Designing a minibinder against bacterial NusG

The binder covers a largely hydrophobic surface of NusG, a bacterial transcription termination and antitermination protein. A sheet forms the floor of this site, with a helix on one side and a loop bearing two phenylalanines on the other. All structures and binding outcomes here are computational predictions, and none comes from an assay.

Target sequence: MSEAPKKRWYVVQAFSGFEGRVAQSLREHIKLHDMEELFGEVMVPTEEVVEIRGGLRRKSERKFFPGYVLVQMVMNDASWHLVRSVPRVMGFIGGTSDRPAPISDKEVDAIMNRLQQAGDKPRPKTMFEPGELGARQRWSIC

Starting binder: DEFEGMTLEELRERAFALRRAGRLSRRTRRRLRRAFLRQIERRGFSNPKRALQYAIIFFAMLKAQ

Predicted structure:
Amino acid sequence: MSEAPKKRWYVVQAFSGFEGRVAQSLREHIKLHDMEELFGEVMVPTEEVVEIRGGLRRKSERKFFPGYVLVQMVMNDASWHLVRSVPRVMGFIGGTSDRPAPISDKEVDAIMNRLQQAGDKPRPKTMFEPGELGARQRWSIC
Amino acid sequence: DEFEGMTLEELRERAFALRRAGRLSRRTRRRLRRAFLRQIERRGFSNPKRALQYAIIFFAMLKAQ
């Protein structure tokens, strides 16, 4: 049984403000060159912020890491060149420009383990559920 | 450990500053990664995929030369 190459996480630096366009263009290039098997998710992490403008609350999105695009991919000469061919891509983050360093499986596992632990921990909101500890008196202050 | 009390945003800015200064030793990278993961855990992201994305980018940024 042949071993399929493992997709790993890489971070691509793009011109600030072009992250979404780069992500979309990369997805299009992957299709055009029939390289879908070498790529997984392509995404630009954002966070929602609340702005006050003219006395009104407005929700908007901002990028926690401006200029970065997250790409799950198998690294080889073909996939490397495909990514670098996308307009407004500056290159890969980590390692050298010729040998980008992925996020290792151990690092991904450590992150996922922490996320599972966080989901299991009591949060202030969960501490208010019926049957919680006596600390709920502090939270019920009028 | 000055990093243990920092927010995610503070850790991001400190890591950028240290990288620009060429002061990201192996030990400092390890401490920053640990602090960042602890703050992700404390923040309690409702979307775990978002937390994963943030941590992956932060870790990659620490590897940049």
């Amino acid at each position: 049984m042949s071993e399929a190459p493992k997709k790993r996480w890489y971070v691509v630096q793009a011109f600030s403000g072009f992250e979404g366009r780069v992500a979309q263009s990369l997805r299009e290039h992957i299709k055009l060159h029939d390289m879908e098997e070498l790529f997984g998710e392509v995404m630009v992490p954002t966070e929602e912020v609340v702005e006050i403008r003219g006395g009104l609350r407005r929700k908007s999105e901002r990028k926690f890491f401006p200029g970065y695009v997250l790409v799950q991919m198998v690294m080889n000469d073909a996939s490397w060149h495909l990514v670098r061919s996308v307009p407004r891509v500056m290159g890969f983050i980590g390692g050298t420009s010729d040998r980008p360093a992925p996020i290792s499986d151990k690092e991904v596992d450590a992150i996922m383990n922490r996320l599972q632990q966080a989901g299991d921990k009591p949060r202030p909101k969960t501490m208010f559920e019926p049957g919680e500890l006596g600390a709920r008196q502090r939270w019920s202050i009028c | 450990d000055e990093f243990e009390g920092m927010t995610l945003e503070e850790l991001r800015e400190r890591a950028f500053a240290l990288r620009r200064a060429g002061r990201l030793s192996r030990r400092t990278r390890r401490r920053l990664r640990r602090a960042f993961l602890r703050q992700i855990e404390r923040r309690g992201f409702s979307n775990p995929k978002r937390a994963l994305q943030y941590a992956i980018i932060f870790f990659a940024m620490l590897k940049a030369q």

The binder has 65 residues and three helices. Its third helix lays Ile56 and Ile57 on the target's sheet and Leu52 against the target's helix, while its first helix meets the loop at target Phe64 and Phe65. Each variant is made from the best design so far, called the baseline, and compared with it.

The first variant puts lysine in place of Arg29, a residue of the binder's second helix with no steady target contact. Predicted affinity is about maintained, and the baseline stays. Lysine makes no steady contact either, so exchanging positive residues away from the interface seems to matter little.

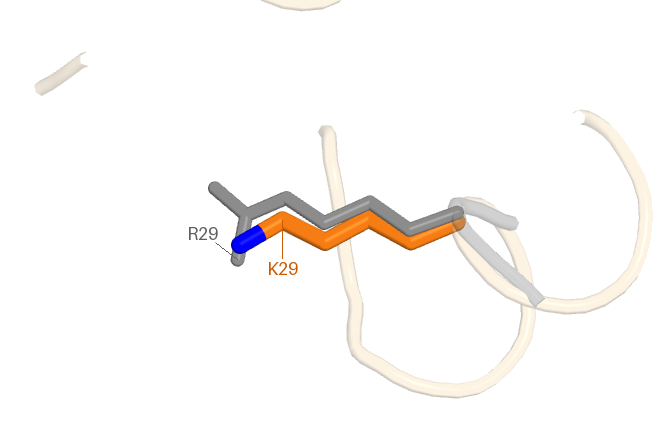
Lysine in place of Arg29, with no target residue near enough to draw; close-ups show old side chains in gray, new ones in orange and target residues in blue. Throughout, dashed lines are the polar contacts of just the one model drawn; the text goes by what most predictions agree on, which may be fewer bonds.

Next comes proline in place of Ala64, in the binder's tail, which brushes target Ile93 and Gly94. Computed binding is tighter, and the mutation is kept. Pro64 forms a backbone-to-backbone hydrogen bond with target Gly95, and binder Lys63 settles against target Gly94 and Ala101. Proline restricts the backbone and may hold the tail in a suitable shape.

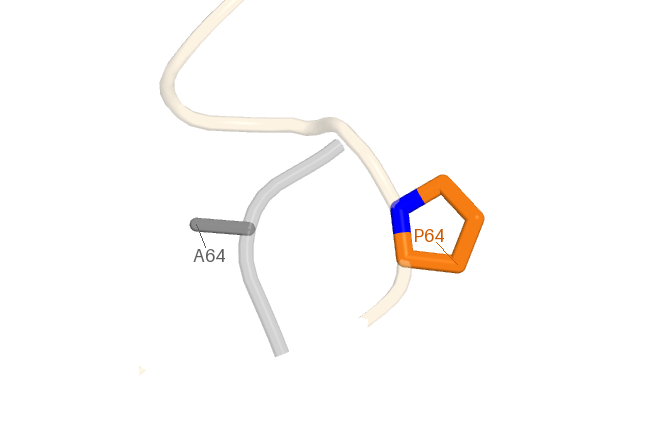
Proline in place of Ala64, with the old binder laid onto the new pose and no target residue near enough to draw.

In the third helix, tryptophan goes in place of Phe59, which touches target Glu107 and Ile111, and isoleucine in place of Met61, which touches target Phe65. The predicted outcome is an improvement, and both join the baseline. Each keeps its partners. A broader ring or a less flexible hydrophobic side chain may fit better, but their contributions cannot be separated.

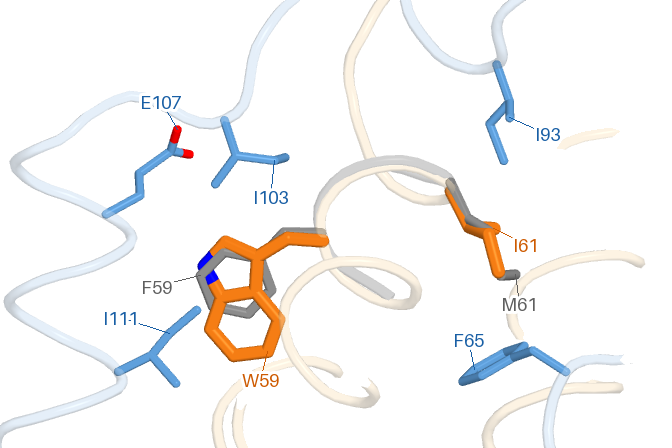
Tryptophan in place of Phe59 and isoleucine in place of Met61, with target Phe65, Glu107 and Ile111.

Tyrosine in place of Phe58 adds a hydroxyl to a third-helix ring resting on target Phe65. For predicted binding this is severely detrimental, and it is dropped. No reliable bound arrangement emerges. The hydroxyl may crowd a snug hydrophobic space or be buried without a hydrogen-bond partner.

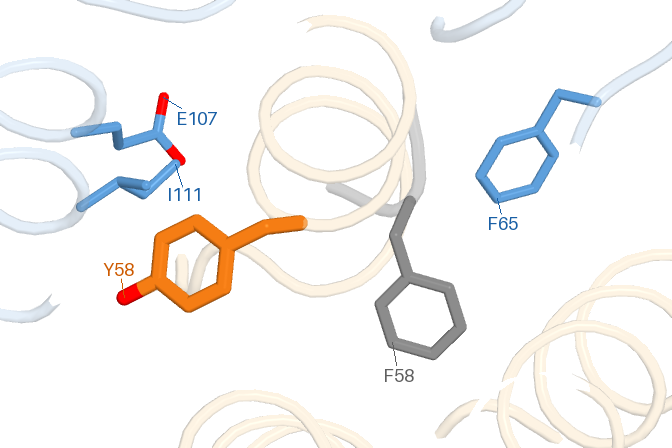
Tyrosine in place of Phe58, laid onto the earlier pose, with target Phe65, Glu107 and Ile111.

Aspartate in place of Arg19 reverses a first-helix charge that just reaches target Gly94 and Gly95. The change greatly decreases predicted affinity and is discarded. The binder can no longer be placed with confidence, which such light contacts do not explain. Aspartate's poor helix-forming tendency might contribute.

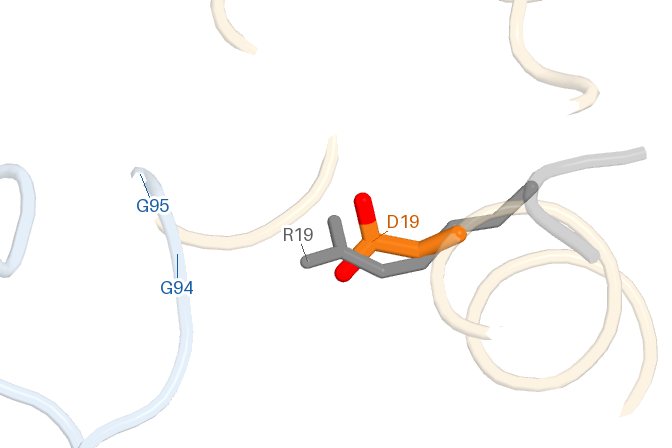
Aspartate in place of Arg19, with target Gly94 and Gly95.

Another variant has serine in place of Thr7, a loop residue without steady target contact, and lysine in place of Phe16, which leans from the first helix onto target Tyr68. Predicted binding is roughly flat, so neither is kept. Ser7 stays off the target, Lys16 only grazes Tyr68, and binder Leu52 gains target Val108. An aromatic ring at position 16 appears dispensable.

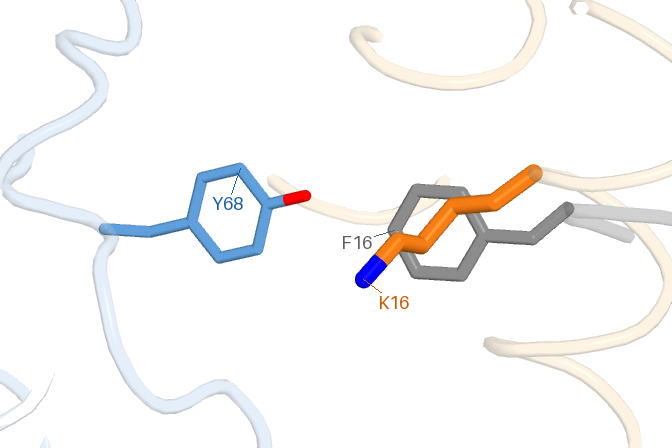
Lysine in place of Phe16, with target Tyr68.

Three third-helix neighbours change together: valine in place of Leu52, valine in place of Gln53 and tryptophan in place of Tyr54. Leu52 touches target Ile111 and Met112, Gln53 touches target Pro45 and Leu70, and Tyr54 lies among target Pro45, Glu47, Phe64 and Phe65. Predicted affinity worsens, and the baseline stands. The new residues retain most partners, but the binder shifts and its Ile57 loses target Leu70. Redistributing bulk along the helix may seat it less well on the sheet.

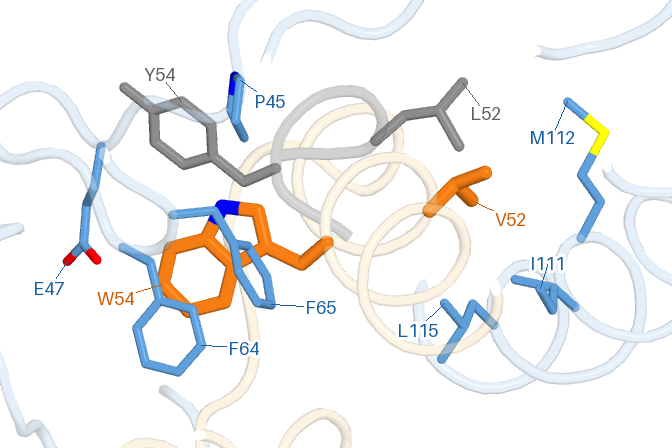
Tryptophan in place of Tyr54 and valine in place of Leu52, with target Pro45, Phe64, Phe65, Ile111 and Met112.

Methionine in place of Arg12 is paired with tryptophan in place of Phe58. Arg12, in the first helix, hydrogen-bonds to the backbone of target Phe64 and lies against both loop phenylalanines; Phe58 meets target Phe65. Computed binding is far weaker, and the pair is rejected. No dependable complex is found. Tryptophan may be too large here, though the methionine could also contribute.

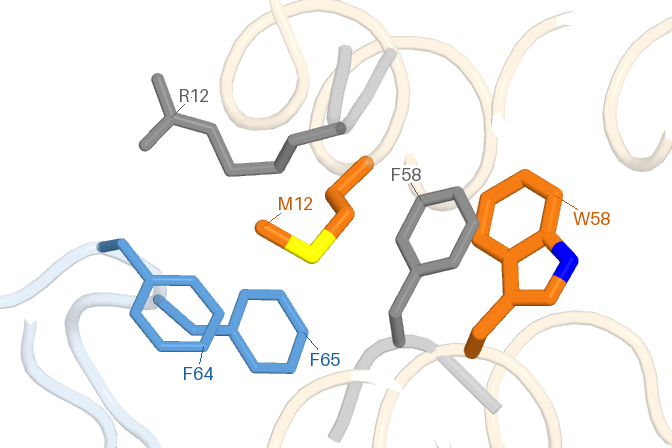
Methionine in place of Arg12 and tryptophan in place of Phe58, with target Phe64 and Phe65.

The second helix receives tyrosine in place of Arg38, which has no steady target contact, and valine in place of Ile40, which skims target Leu115. The predicted outcome is essentially no change, and the baseline remains. Tyr38 finds no steady partner and Val40 skims the same leucine, suggesting that both positions are peripheral.

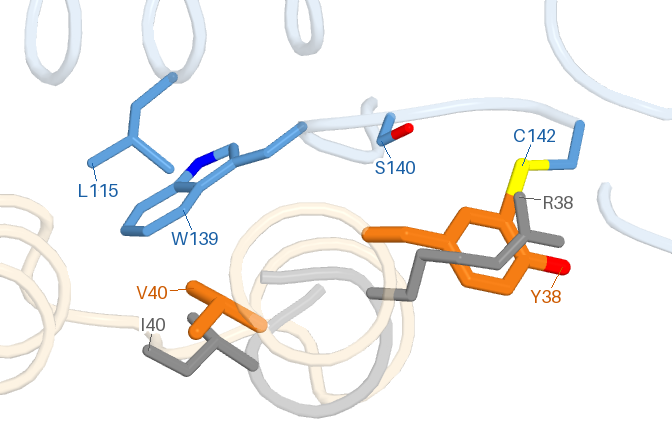
Tyrosine in place of Arg38 and valine in place of Ile40, with target Leu115, Trp139, Ser140 and Cys142.

Lysine goes in place of Glu9, a first-helix residue against target Phe64, and in place of Arg34, a second-helix residue with no steady target contact. For predicted binding the pair is detrimental, and it is not kept. Neither lysine engages the target steadily, binder Phe36 loses target Phe64, and binder Ile61 loses target Phe65. The charge reversal beside the loop is the likelier cause, though it is not tested alone.

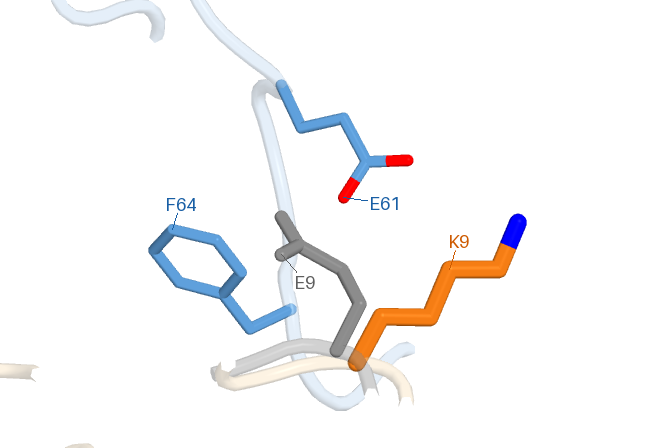
Lysine in place of Glu9, with target Glu61 and Phe64.

At the start of the third helix come asparagine in place of Pro48, glutamine in place of Arg50 and arginine in place of Leu52. Pro48 brushes target Leu115, Arg50 hydrogen-bonds to the backbone of target Thr46, and Leu52 rests on target Ile111 and Met112. The changes sharply decrease predicted affinity and are dropped. The binder finds no convincing position. A charge facing the hydrophobic side of the target's helix is a plausible cause, but any of the three may matter.

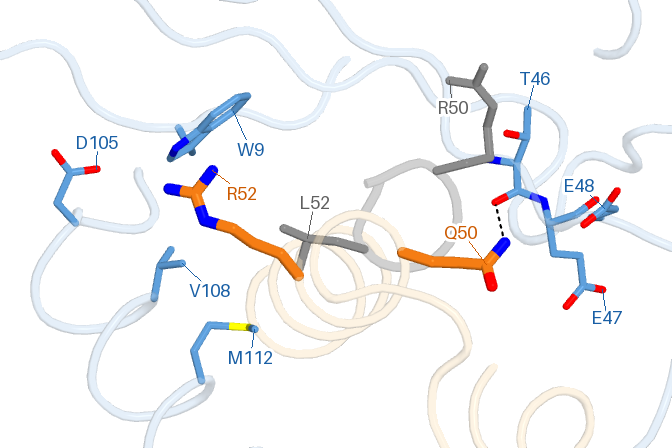
Arginine in place of Leu52 and glutamine in place of Arg50, with target Trp9, Thr46, Glu47, Val108 and Met112.

The next variant has histidine in place of Arg12, lysine in place of Trp59 and methionine back in place of Ile61. Arg12 contacts target Phe64 and Phe65, Trp59 covers target Glu107 and Ile111, and Ile61 meets target Phe65. Predicted binding is far down, so the baseline holds. There is no trustworthy complex to inspect. Lysine may cover target Ile111 poorly compared with an aromatic ring, although this variant cannot isolate that effect.

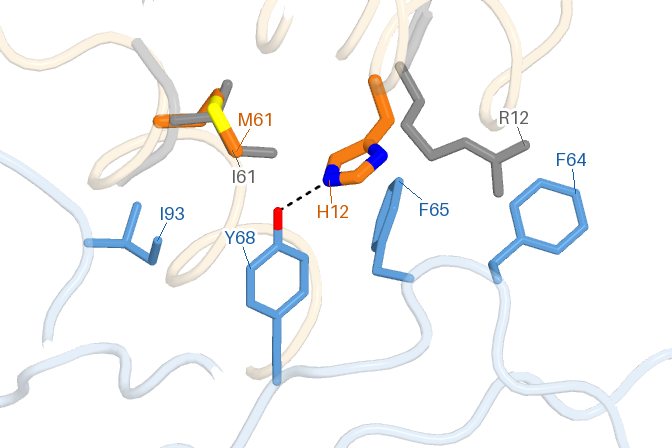
Histidine in place of Arg12 and methionine in place of Ile61, with target Phe64, Phe65, Tyr68 and Ile93.

Leucine in place of Phe58 changes the ring beside target Phe65 to a branched aliphatic group. Predicted affinity worsens greatly, and the mutation is discarded. The binder's placement becomes uncertain. Since tyrosine also fares badly, the position seems to need phenylalanine's particular size and flat, nonpolar shape.

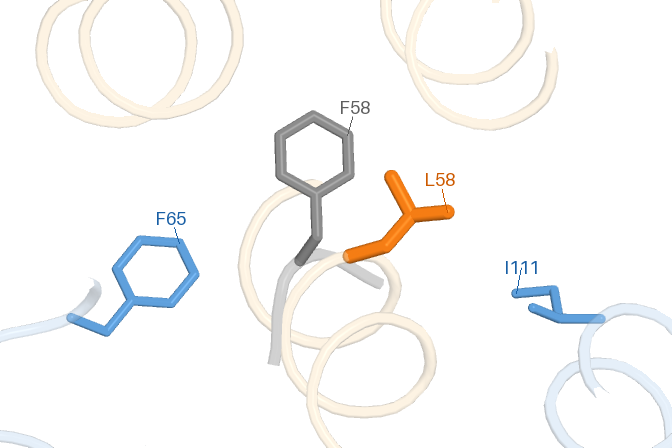
Leucine in place of Phe58, with target Phe65 and Ile111.

Tryptophan in place of Glu41, which reaches target Ala118 from the second helix, accompanies aspartate in place of Phe58, the neighbour of target Phe65. Computed binding is far weaker, and neither is retained. No bound arrangement is credible. Burying a carboxylate where the ring was is probably costly, and the effect of Trp41 remains unknown.

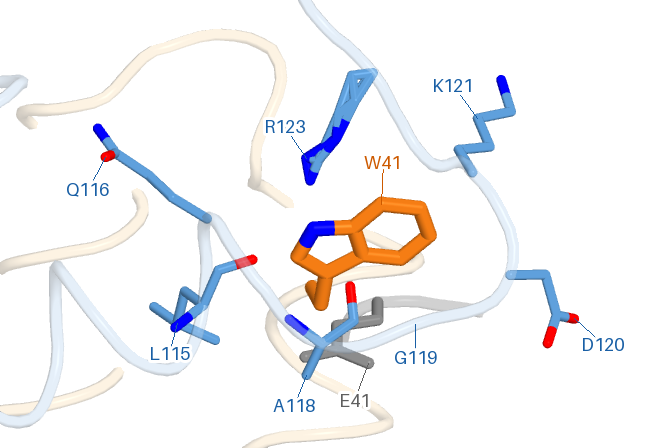
Tryptophan in place of Glu41, with target Leu115, Ala118 and Lys121.

Histidine in place of Arg12 now comes with methionine in place of Phe16. Arg12 holds the backbone of target Phe64 and touches both loop rings, while Phe16 lies on target Tyr68. The predicted outcome is an improvement, and both enter the baseline. His12 gives up target Phe64 but sits against Phe65 and Tyr68, hydrogen-bonding to the latter. Met16 lightly touches target Gln13 and Tyr68, and binder Glu9 gains a salt bridge to target Arg62. A compact polar ring may suit this aromatic patch, which suggests that the earlier loss with His12 arose from its accompanying mutations.

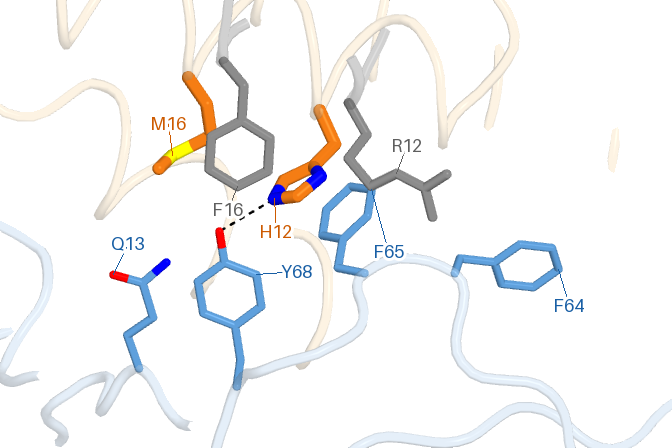
Histidine in place of Arg12 and methionine in place of Phe16, with target Gln13, Phe64, Phe65 and Tyr68.

Another variant combines proline in place of Glu2, isoleucine in place of Glu41 and lysine in place of Arg50. Glu2, in the opening loop, has no steady target contact; Glu41 touches target Ala118, and Arg50 bonds to the backbone of target Thr46. For predicted binding the set is beneficial, and all three are kept. Pro2 stays clear of the target, Ile41 offers Ala118 a nonpolar partner, and Lys50 keeps the backbone bond while adding hydrogen bonding to Thr46. Binder Pro48 and Ile56 also gain target Met112 and Trp9, respectively. Better matching at either edge of the site could explain the gain.

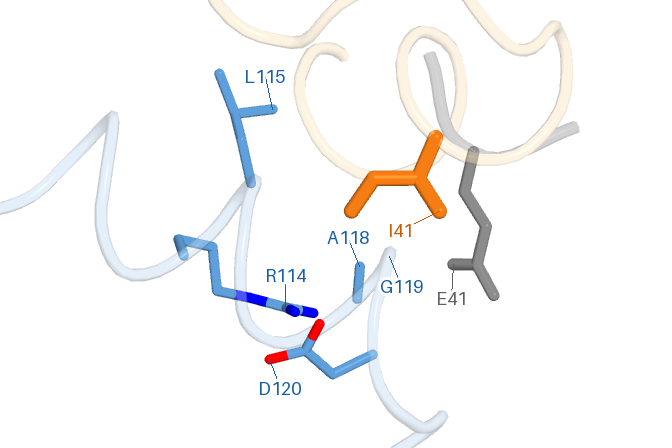
Isoleucine in place of Glu41, with target Arg114, Leu115 and Ala118.

Tyrosine in place of Arg43 is tried with alanine in place of Tyr54. Arg43, in the second helix, forms a salt bridge with target Glu47 and touches Phe64. Tyr54 now hydrogen-bonds to the target backbone at Pro45, Arg62 and Phe64, and nestles against the loop rings. The changes decrease predicted affinity, and the baseline stays. Tyr43 hardly reaches target Glu47, Ala54 retains only target Phe64, and binder Phe58 loses target Phe65. Lost bulk and lost polar bonds may both count.

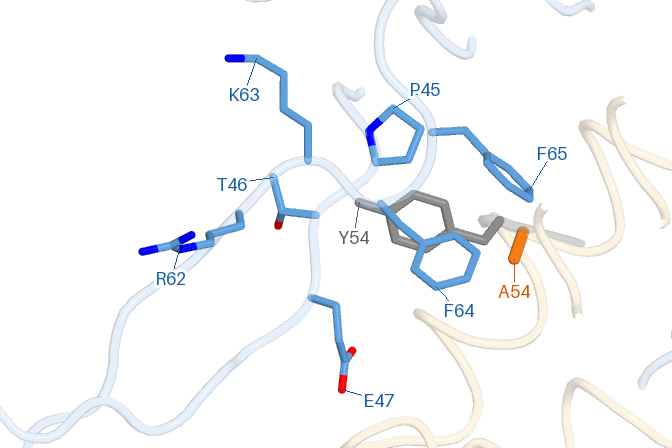
Alanine in place of Tyr54, with target Pro45, Arg62, Phe64 and Phe65.

Tyrosine in place of Arg43 is also paired with methionine in place of Tyr54, starting from the same salt bridge and loop contacts. Predicted binding is down against the baseline, and the pair is dropped. Tyr43 lies against target Glu47 and Phe64, and Met54 against target Pro45, Phe64 and Phe65, but binder Phe58 again loses Phe65. Hydrophobic contact apparently cannot replace the missing hydrogen bonds and salt bridge. Because both variants carry Tyr43, neither isolates position 54.

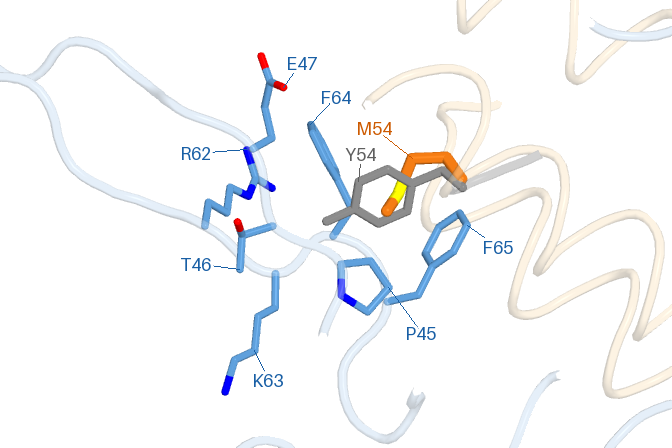
Methionine in place of Tyr54, with target Pro45, Arg62, Phe64 and Phe65.

The best design overall carries Pro2, His12, Met16, Ile41, Lys50, Trp59, Ile61 and Pro64. It is predicted to bind far better than the start, with a confidently modelled interface.

Final binder: DPFEGMTLEELHERAMALRRAGRLSRRTRRRLRRAFLRQIIRRGFSNPKKALQYAIIFWAILKPQ

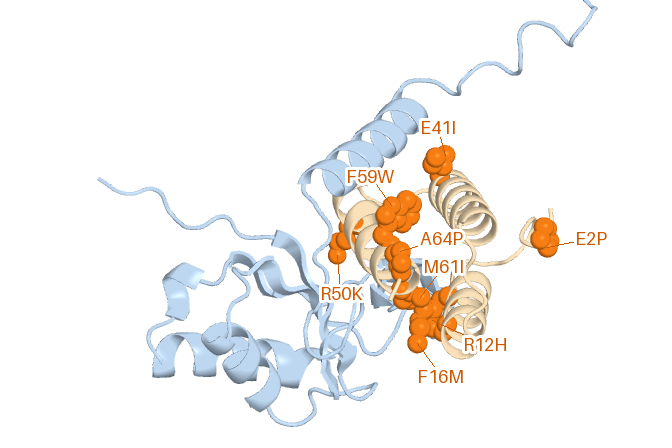
The final complex, with the target pale blue, the binder pale orange and side chains that differ from the start as orange spheres.

For this target, the predictions favor a hydrophobic helix face, with binder Ile56, Ile57 and Ala60 on the sheet and Leu52, Ala55 and Trp59 against the target's helix. At the target's aromatic loop they favor phenylalanine at binder position 58, and probably tyrosine at 54, which combines ring contacts with hydrogen bonds to the backbone.

Around this core, the favored design pairs binder His12 with target Tyr68, binder Glu9 with target Arg62, binder Arg43 with target Glu47 and binder Lys50 with target Thr46, and has proline at binder position 64. The predictions argue most directly against replacing binder Phe58 or putting aspartate at 19. With less certainty, because the mutations come in groups, they also disfavor positive charge at binder positions 9, 52 and 59, and giving up Arg43 or Tyr54.